# Mutating a minibinder against the Obg domain

The target was the Obg domain of GTPase Obg from Francisella tularensis subsp. tularensis.

Target sequence: MRFVDEVVIKLQAGKGGNGCVSFRREKYVPRGGPDGGDGGNGGSIYLKADENVNTLIDYRYKREYYAENGRPGEGRNCYGKAGEDLYLVVPVGTSVFDIDTNKKIGEVLQHGQTFKLVSGGKRGIGNTHFKSSTNQAPRKFTLGEEGEYKEVRLELNLL

Starting binder sequence: RRQYKLIAALARVLMDVARDNGLRITEVEIEDGEDSLSLILRVIKPDGKIIFVKVPLYTNEFPEREIGPPTPEQREKYDRLQAEIRAAR

A model of the two together, with the target as the first chain:
Amino acid sequence: MRFVDEVVIKLQAGKGGNGCVSFRREKYVPRGGPDGGDGGNGGSIYLKADENVNTLIDYRYKREYYAENGRPGEGRNCYGKAGEDLYLVVPVGTSVFDIDTNKKIGEVLQHGQTFKLVSGGKRGIGNTHFKSSTNQAPRKFTLGEEGEYKEVRLELNLL
Amino acid sequence: RRQYKLIAALARVLMDVARDNGLRITEVEIEDGEDSLSLILRVIKPDGKIIFVKVPLYTNEFPEREIGPPTPEQREKYDRLQAEIRAAR
């Protein structure tokens, strides 16, 4: 097995899901009140230290990582499911450097320690959120935001 | 309804195109008239200023704005967008 002490990877956190525009259907009412739900937040990407892992070799073969997107909102006040977070398992003592600035941005020094690399995008807001005294049937929603993108260098010092 | 799902998909396409040009679309409002359908977009420009952009999707009347020849790129974007809307009907 080849022992690797550093690797460069690309990280894309998940996008937030869009909010929904929807209205309840009610008899004898041309348009019911709003019931569009919010989207879910996008998934984030973390490092997680594991004492039983002693190499970065797997990251030499797969260098691009994507967290799950949040799902869009739906009618009947159904919120979209948040995207699942992605945990990248690394040896204890792994350090993280930003590839553009070459500055250390984090490290994981203990088994089970996590460090957030990139944050998921914020969810979009459904039309229910825009109901007001002057707009009882809003047709407005917000879009989910993109997740963070980073290119980082993981470094494991060998002793 | 299906029409709202199409409008959300269209807004996603518009958001991607806007991002490629340094713009962020944050809110979409549907403006629905008897003979017209438009989207009102809240857009953040690169300098952080907020503008609202109205995107007509269809109307029974021609807009009362100057109709000069579009660039080939503008024409392709418009034609693609209109085809997507019609395919959803």

All structures and outcomes described here are computed predictions that have not been checked by experiment.

## The binder's strands and first helix

The first mutant, D32E/I50V, lengthened an acidic side chain on the binder's first strand and shortened a hydrophobic one on its third. The starting binder could not be placed reliably on the target, so neither old residue had assignable contacts. For this mutant, predicted binding stayed about the same. Its placement was also uncertain, and the starting sequence remained the working design.

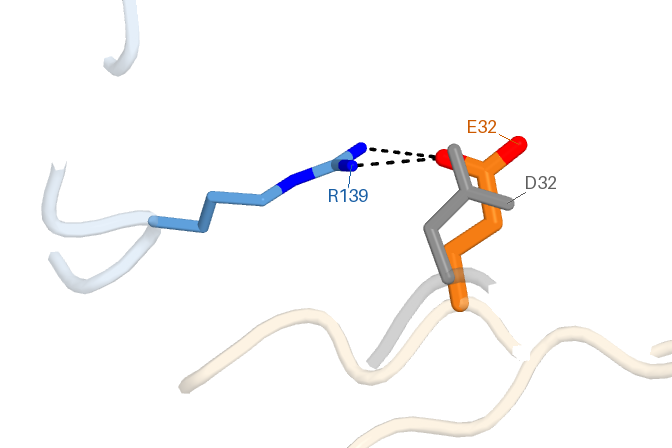
D32E near target R139, with the old side chain in gray, the new one in orange and the target in blue. Here and below, any dashes link polar atoms that lie close in one sampled model; some don't hold up in repeat predictions, and the text doesn't count them.

E27S/I30Q put neutral polar residues at two first-strand positions, again with no dependable contacts to start from. It left the binder an equally poor one in the predictions. No clear binding arrangement emerged, and neither mutation was kept.

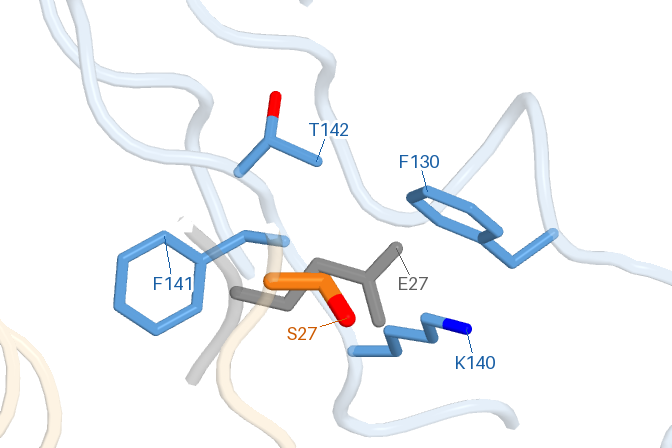
E27S with target F130, K140, F141 and T142.

M15Q replaced a first-helix methionine, whose contacts were likewise undefined, with glutamine. This mutant was expected to far surpass the working design in binding, and took its place. The binder now had a defined position, with Q15 resting against target L143 and hydrogen bonding to the backbone of target G144. Glutamine has roughly methionine's reach but ends in a polar amide, which probably helped anchor the helix.

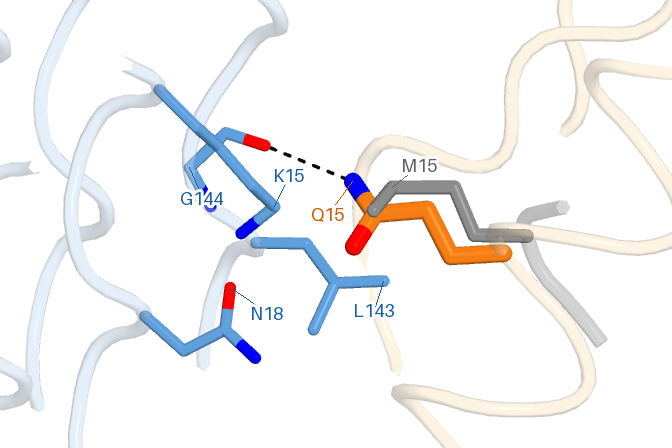
M15Q among target K15, N18, L143 and G144.

R12H, one helical turn away, changed an arginine that only grazed target N18. Against the working design, it was predicted to be a poorer binder, though with some doubt, and was set aside. H12 lay against target K15, and binder I30 lost its packing on target R139. Binder R1 gained a salt bridge to target D35 but also approached the like-charged target R76. These mixed shifts offered no clear explanation.

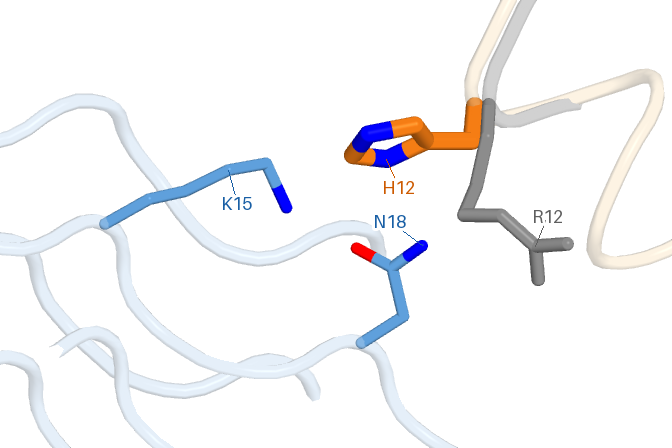
R12H beside target K15 and N18.

## Around target R139

I30D put a charge in place of an isoleucine that packed against target R139 and shared a backbone hydrogen bond with it. For this mutant, predicted binding deteriorated. D30 formed a salt bridge with that arginine, but the backbone bond disappeared, as did binder D32's own bridge to it and binder Y4's contact with target V21. The new charge pair seemingly just displaced an existing one, at a position better suited to a hydrophobic residue.

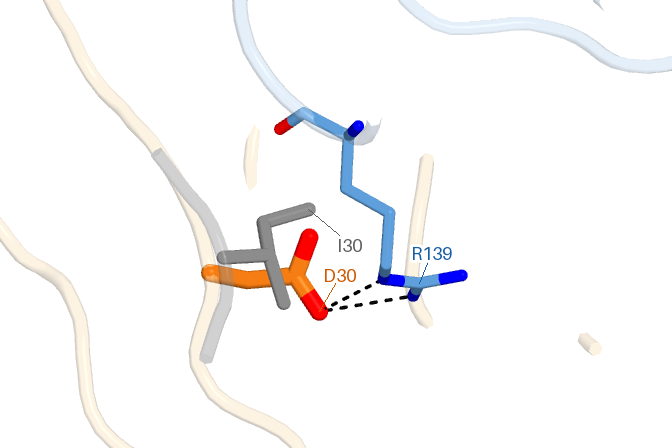
I30D next to target R139.

R1E/I30Q gave the same isoleucine a neutral polar replacement and reversed the charge of binder R1, which had brushed target R25. The pair left the binder weaker in the predictions. E1 made a salt bridge with target R25, and Q30 kept both the packing and the backbone bond to target R139. Losing isoleucine's hydrophobic character may have mattered again, but the contacts did not show which mutation was responsible.

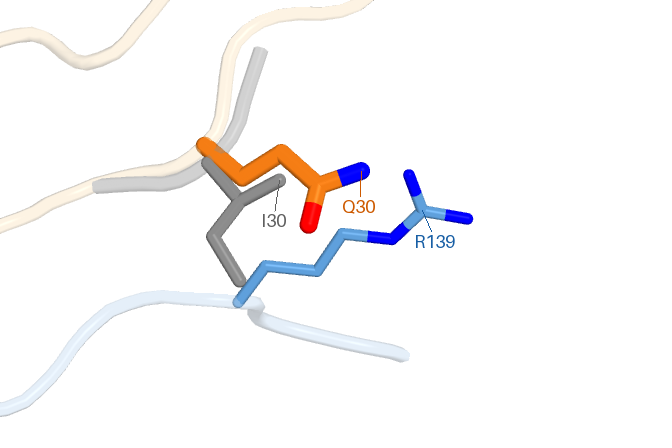
I30Q next to target R139.

## The outer binder and the face toward target L143

P70L/Y78F altered a loop proline and a second-helix tyrosine, neither in sustained contact with the target. The mutant was expected to bind better than the working design, and both mutations were carried forward. L70 and F78 also stayed off the interface. Elsewhere, binder A11 and R12 settled against target L143 and K15, respectively, while binder T26 lost a backbone bond to target L143. Any benefit was presumably indirect and could not be assigned to either mutation.

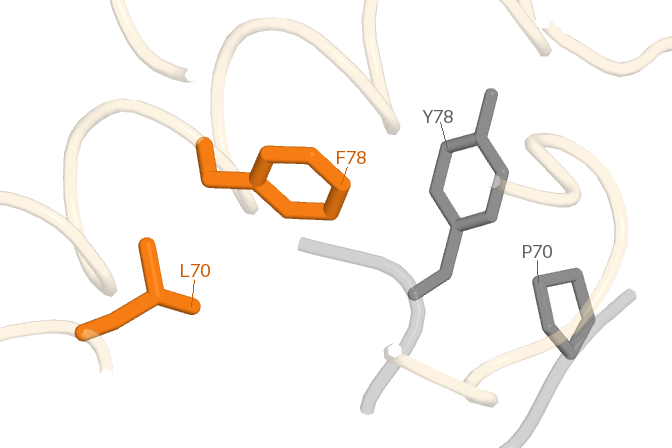
P70L/Y78F, with the old binder overlaid on the new pose and no target residue near enough to draw.

D16Y/R24N removed two charges. Binder D16 had formed a salt bridge with target K15 while sitting near the like-charged target E146, and binder R24 had paired with target E145. Against the working design, binding was predicted to be essentially unchanged, so the pair was not kept. Y16 hydrogen bonded to target E146, N24 made no lasting contact, and binder T26 regained its backbone bond. New bonds and reduced repulsion may have offset the lost bridges.

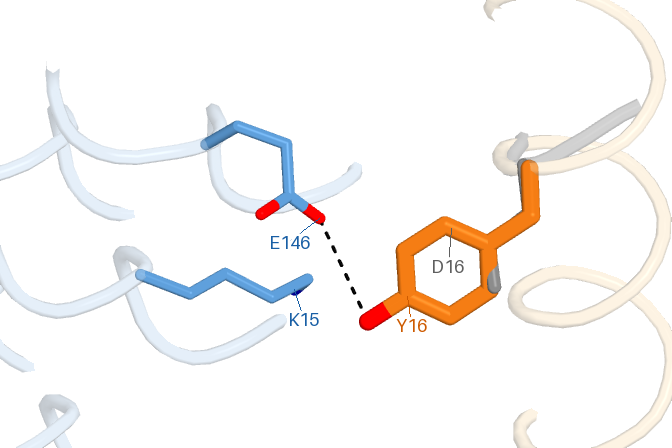
D16Y with target K15 and E146.

A11V/D32E enlarged a helix alanine that touched target L143 and lengthened the aspartate paired with target R139. Predicted binding improved, and this became the working design. V11 reached both F141 and L143 of the target, while E32 preserved the salt bridge. Binder Q15 gained a hydrogen bond to target N18, and binder T26 bonded to the backbone of target L143. Fuller coverage of the hydrophobic patch was a plausible cause, although neither mutation was tested alone.

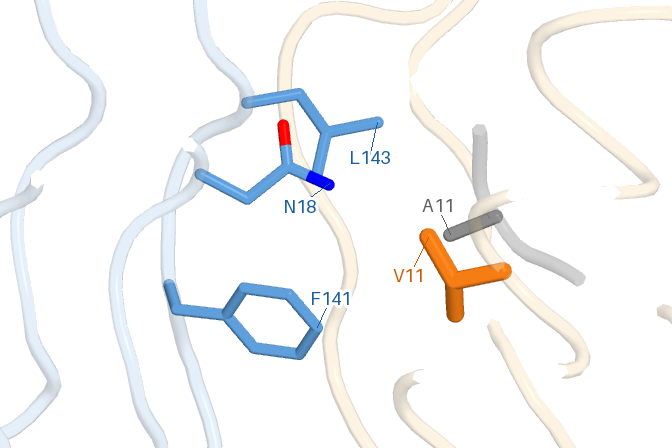
A11V with target N18, F141 and L143.

## Target K140, E146 and their surroundings

E27W/I30Y placed two large aromatics on the first strand. Binder E27 had packed against target K140 and formed a salt bridge with it, while binder I30 had contacted target V21 and R139. The mutations left a far weaker binder in the predictions. W27 lay against target K140 and T142. Y30 held on to target R139 but not V21, and binder Y4 lost its packing on target V21 and F23. The added bulk may have disrupted this hydrophobic cluster.

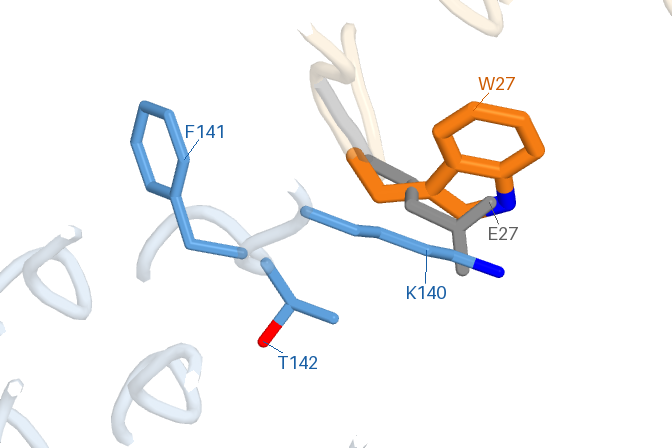
E27W alongside target K140, F141 and T142.

R19H/R24Q replaced two binder arginines, the first in a salt bridge with target E146 and the second now only skimming target E145. The mutant was expected to roughly equal the working design in binding. H19 touched target E146 without the bridge, and Q24 remained marginal, suggesting that neither positive charge contributed much.

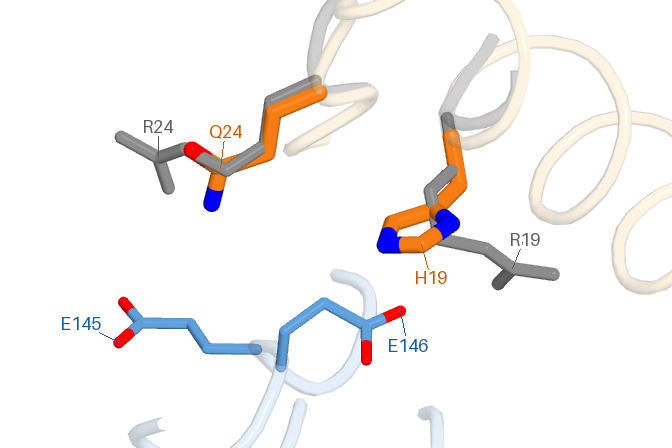
R19H/R24Q near target E145 and E146.

Q15A/E27L cut back the glutamine that hydrogen bonded to target N18 and leaned on target L143, and removed the acid paired with target K140. Against the working design, it was predicted to be a far poorer binder. It could no longer be placed reliably on the target. Given the earlier effect of M15Q, losing the glutamine was the likelier cause, though E27L may have contributed.

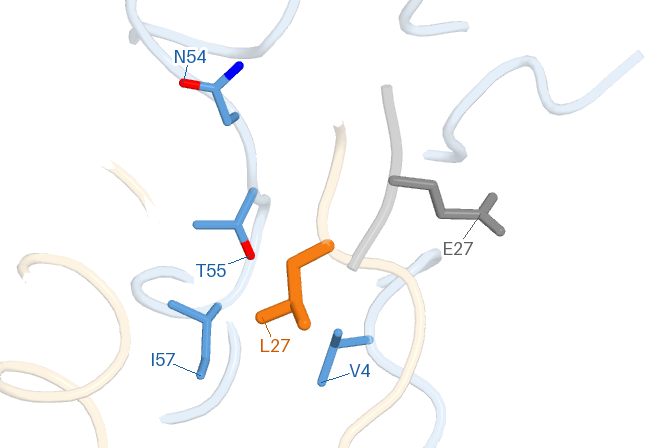
E27L, with the old binder overlaid on the new pose and target V4, N54, T55 and I57 drawn.

R19K/P63L exchanged the arginine bridging to target E146 for lysine and replaced a loop proline with no regular target contact. Predicted binding persisted about unchanged. K19 packed against target E146 and kept the salt bridge, while L63 stayed out of the interface. Lysine appeared to be an adequate substitute with no advantage.

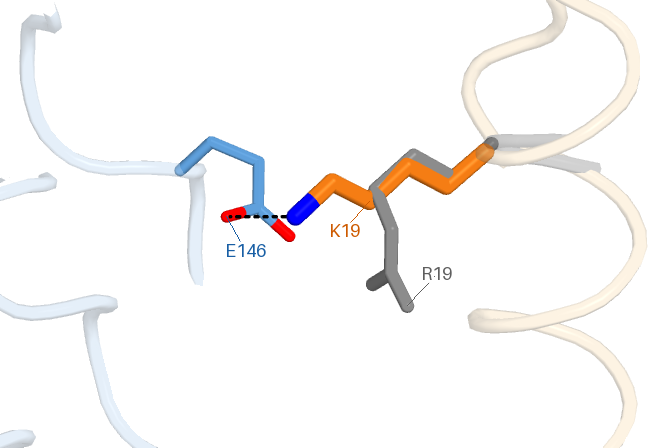
R19K beside target E146.

R19H alone then changed that same bridging arginine. It left an about equally good binder in the predictions. H19 again rested on target E146 without a salt bridge, which was more direct evidence that this charge pair was dispensable. The working design retained R19.

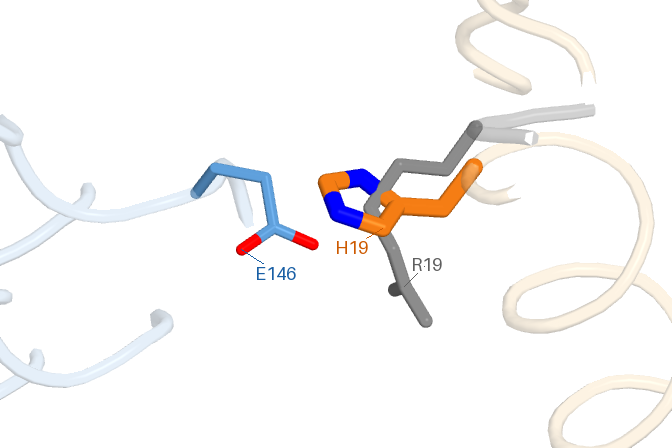
R19H beside target E146.

## Across the helix and the paired strand

Q15M/E32Q restored methionine where glutamine had contacted target N18 and L143, and neutralized the glutamate paired with target R139. The mutant was expected to fall short of the working design in binding. M15 packed against both of the glutamine's partners but lacked its hydrogen bond, and Q32 met target R139 with packing and a hydrogen bond instead of a salt bridge. Either loss could have mattered, and the result fit a preference for an amide at binder position 15.

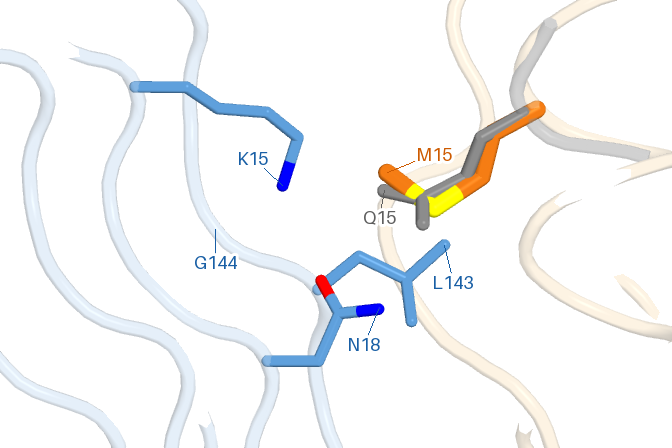
Q15M among target K15, N18, L143 and G144.

R12P/E29D put proline in place of a helix arginine that lightly touched target N18, and shortened a glutamate lying against target K140. Against the working design, the predicted binding was little changed. P12 still grazed target N18, and D29 made only glancing contact with target R139 and K140. Neither original side chain seemed essential here, although proline usually strains a helix and the contacts did not explain why it was tolerated.

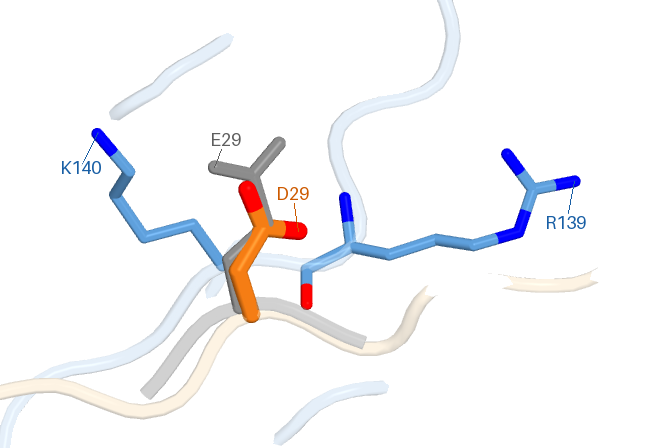
E29D near target R139 and K140.

R19K/D79L revisited the arginine paired with target E146 and changed a second-helix aspartate that had no persistent target contact. Predicted binding held about steady. K19 maintained the salt bridge once more, and L79 found no partner on the target, consistent with a conservative swap joined to a change outside the interface.

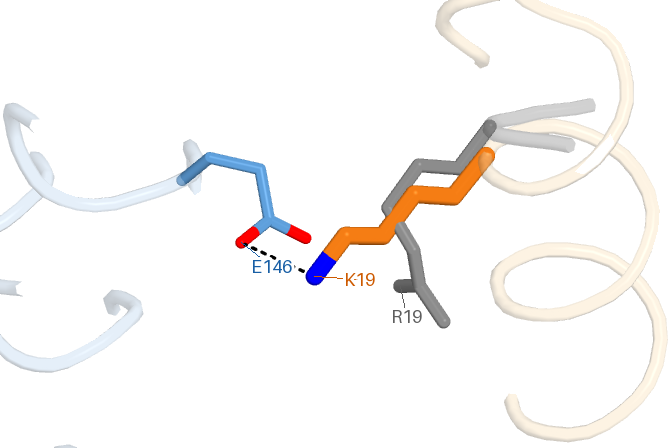
R19K with target E146.

E27W, this time alone, replaced the glutamate that packed and paired with target K140. It left the binder about as good as before in the predictions. W27 spread across target K140 and T142, perhaps making up in surface contact for the lost salt bridge. This pointed to I30Y, alone or in combination with the tryptophan, as the source of the large drop in E27W/I30Y.

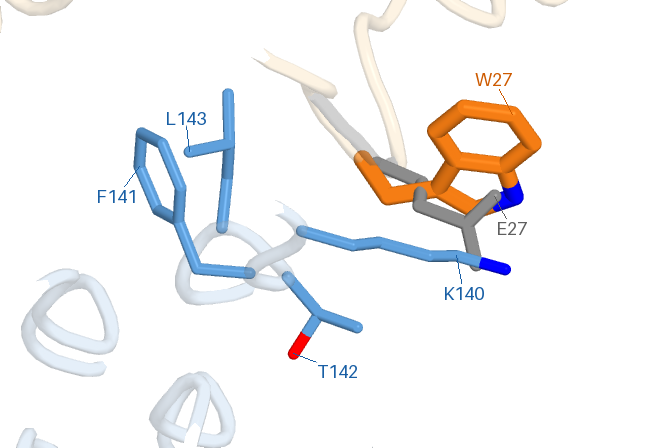
E27W with target K140, F141, T142 and L143.

Y4D/K49S replaced a tyrosine that lay against target V21 and F23 and hydrogen bonded to target R139, along with a third-strand lysine that had no stable target contact. The mutant was expected to bind less well than the working design. D4 formed salt bridges with target R25 and R139, but the ring's packing was gone, and S49 remained off the interface. The new charge pairs probably could not replace the hydrophobic contact, though an effect of K49S was not excluded.

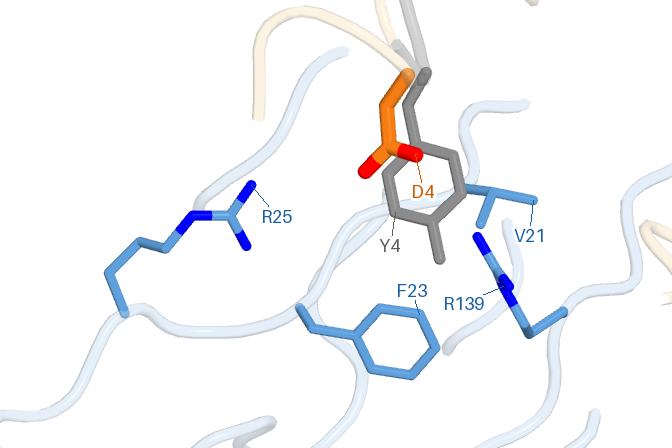
Y4D among target V21, F23, R25 and R139.

## The whole interface

The best design overall carried A11V/M15Q/D32E/P70L/Y78F. It was predicted to bind far better than the start, with a confidently modelled interface.

Final binder sequence: RRQYKLIAALVRVLQDVARDNGLRITEVEIEEGEDSLSLILRVIKPDGKIIFVKVPLYTNEFPEREIGPLTPEQREKFDRLQAEIRAAR

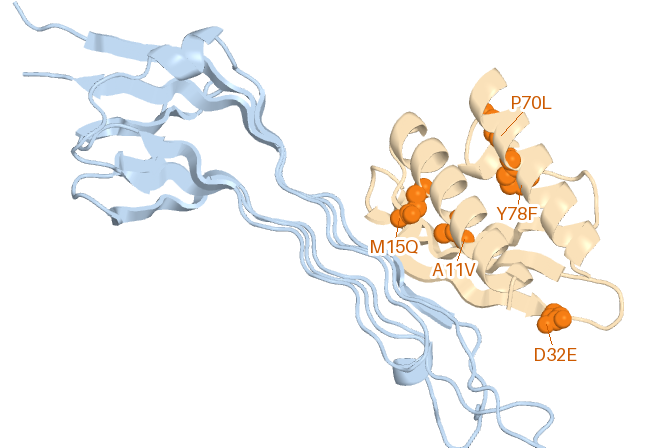
The final complex, with the target in pale blue, the binder in pale orange and side chains that differ from the start as orange spheres.

The predictions favored a binder that paired one strand with the target's R139 to L143 segment and laid a helix alongside it. Binder T26, V28 and I30 made backbone hydrogen bonds to target L143, F141 and R139, respectively. Modest hydrophobic side chains at binder V11, I25 and V28 covered the patch formed by target F141 and L143.

The clearest preference was for glutamine at binder position 15, which could both pack on target L143 and hydrogen bond nearby. The predictions also favored an aromatic tyrosine at binder position 4 against target V21 and F23, a compact hydrophobic isoleucine at 30, and, less certainly, an acid at 32 for target R139. Binder L70 and F78 helped as a pair, apparently indirectly, while binder positions 19, 24, 27 and 29 each tolerated some substitution.

The changes to avoid were removing the amide at binder position 15, putting a charged, polar or bulky aromatic residue at 30, and trading the ring at 4 for a charge. In these models, keeping the hydrophobic packing and well-placed hydrogen bonds counted for more than adding salt bridges.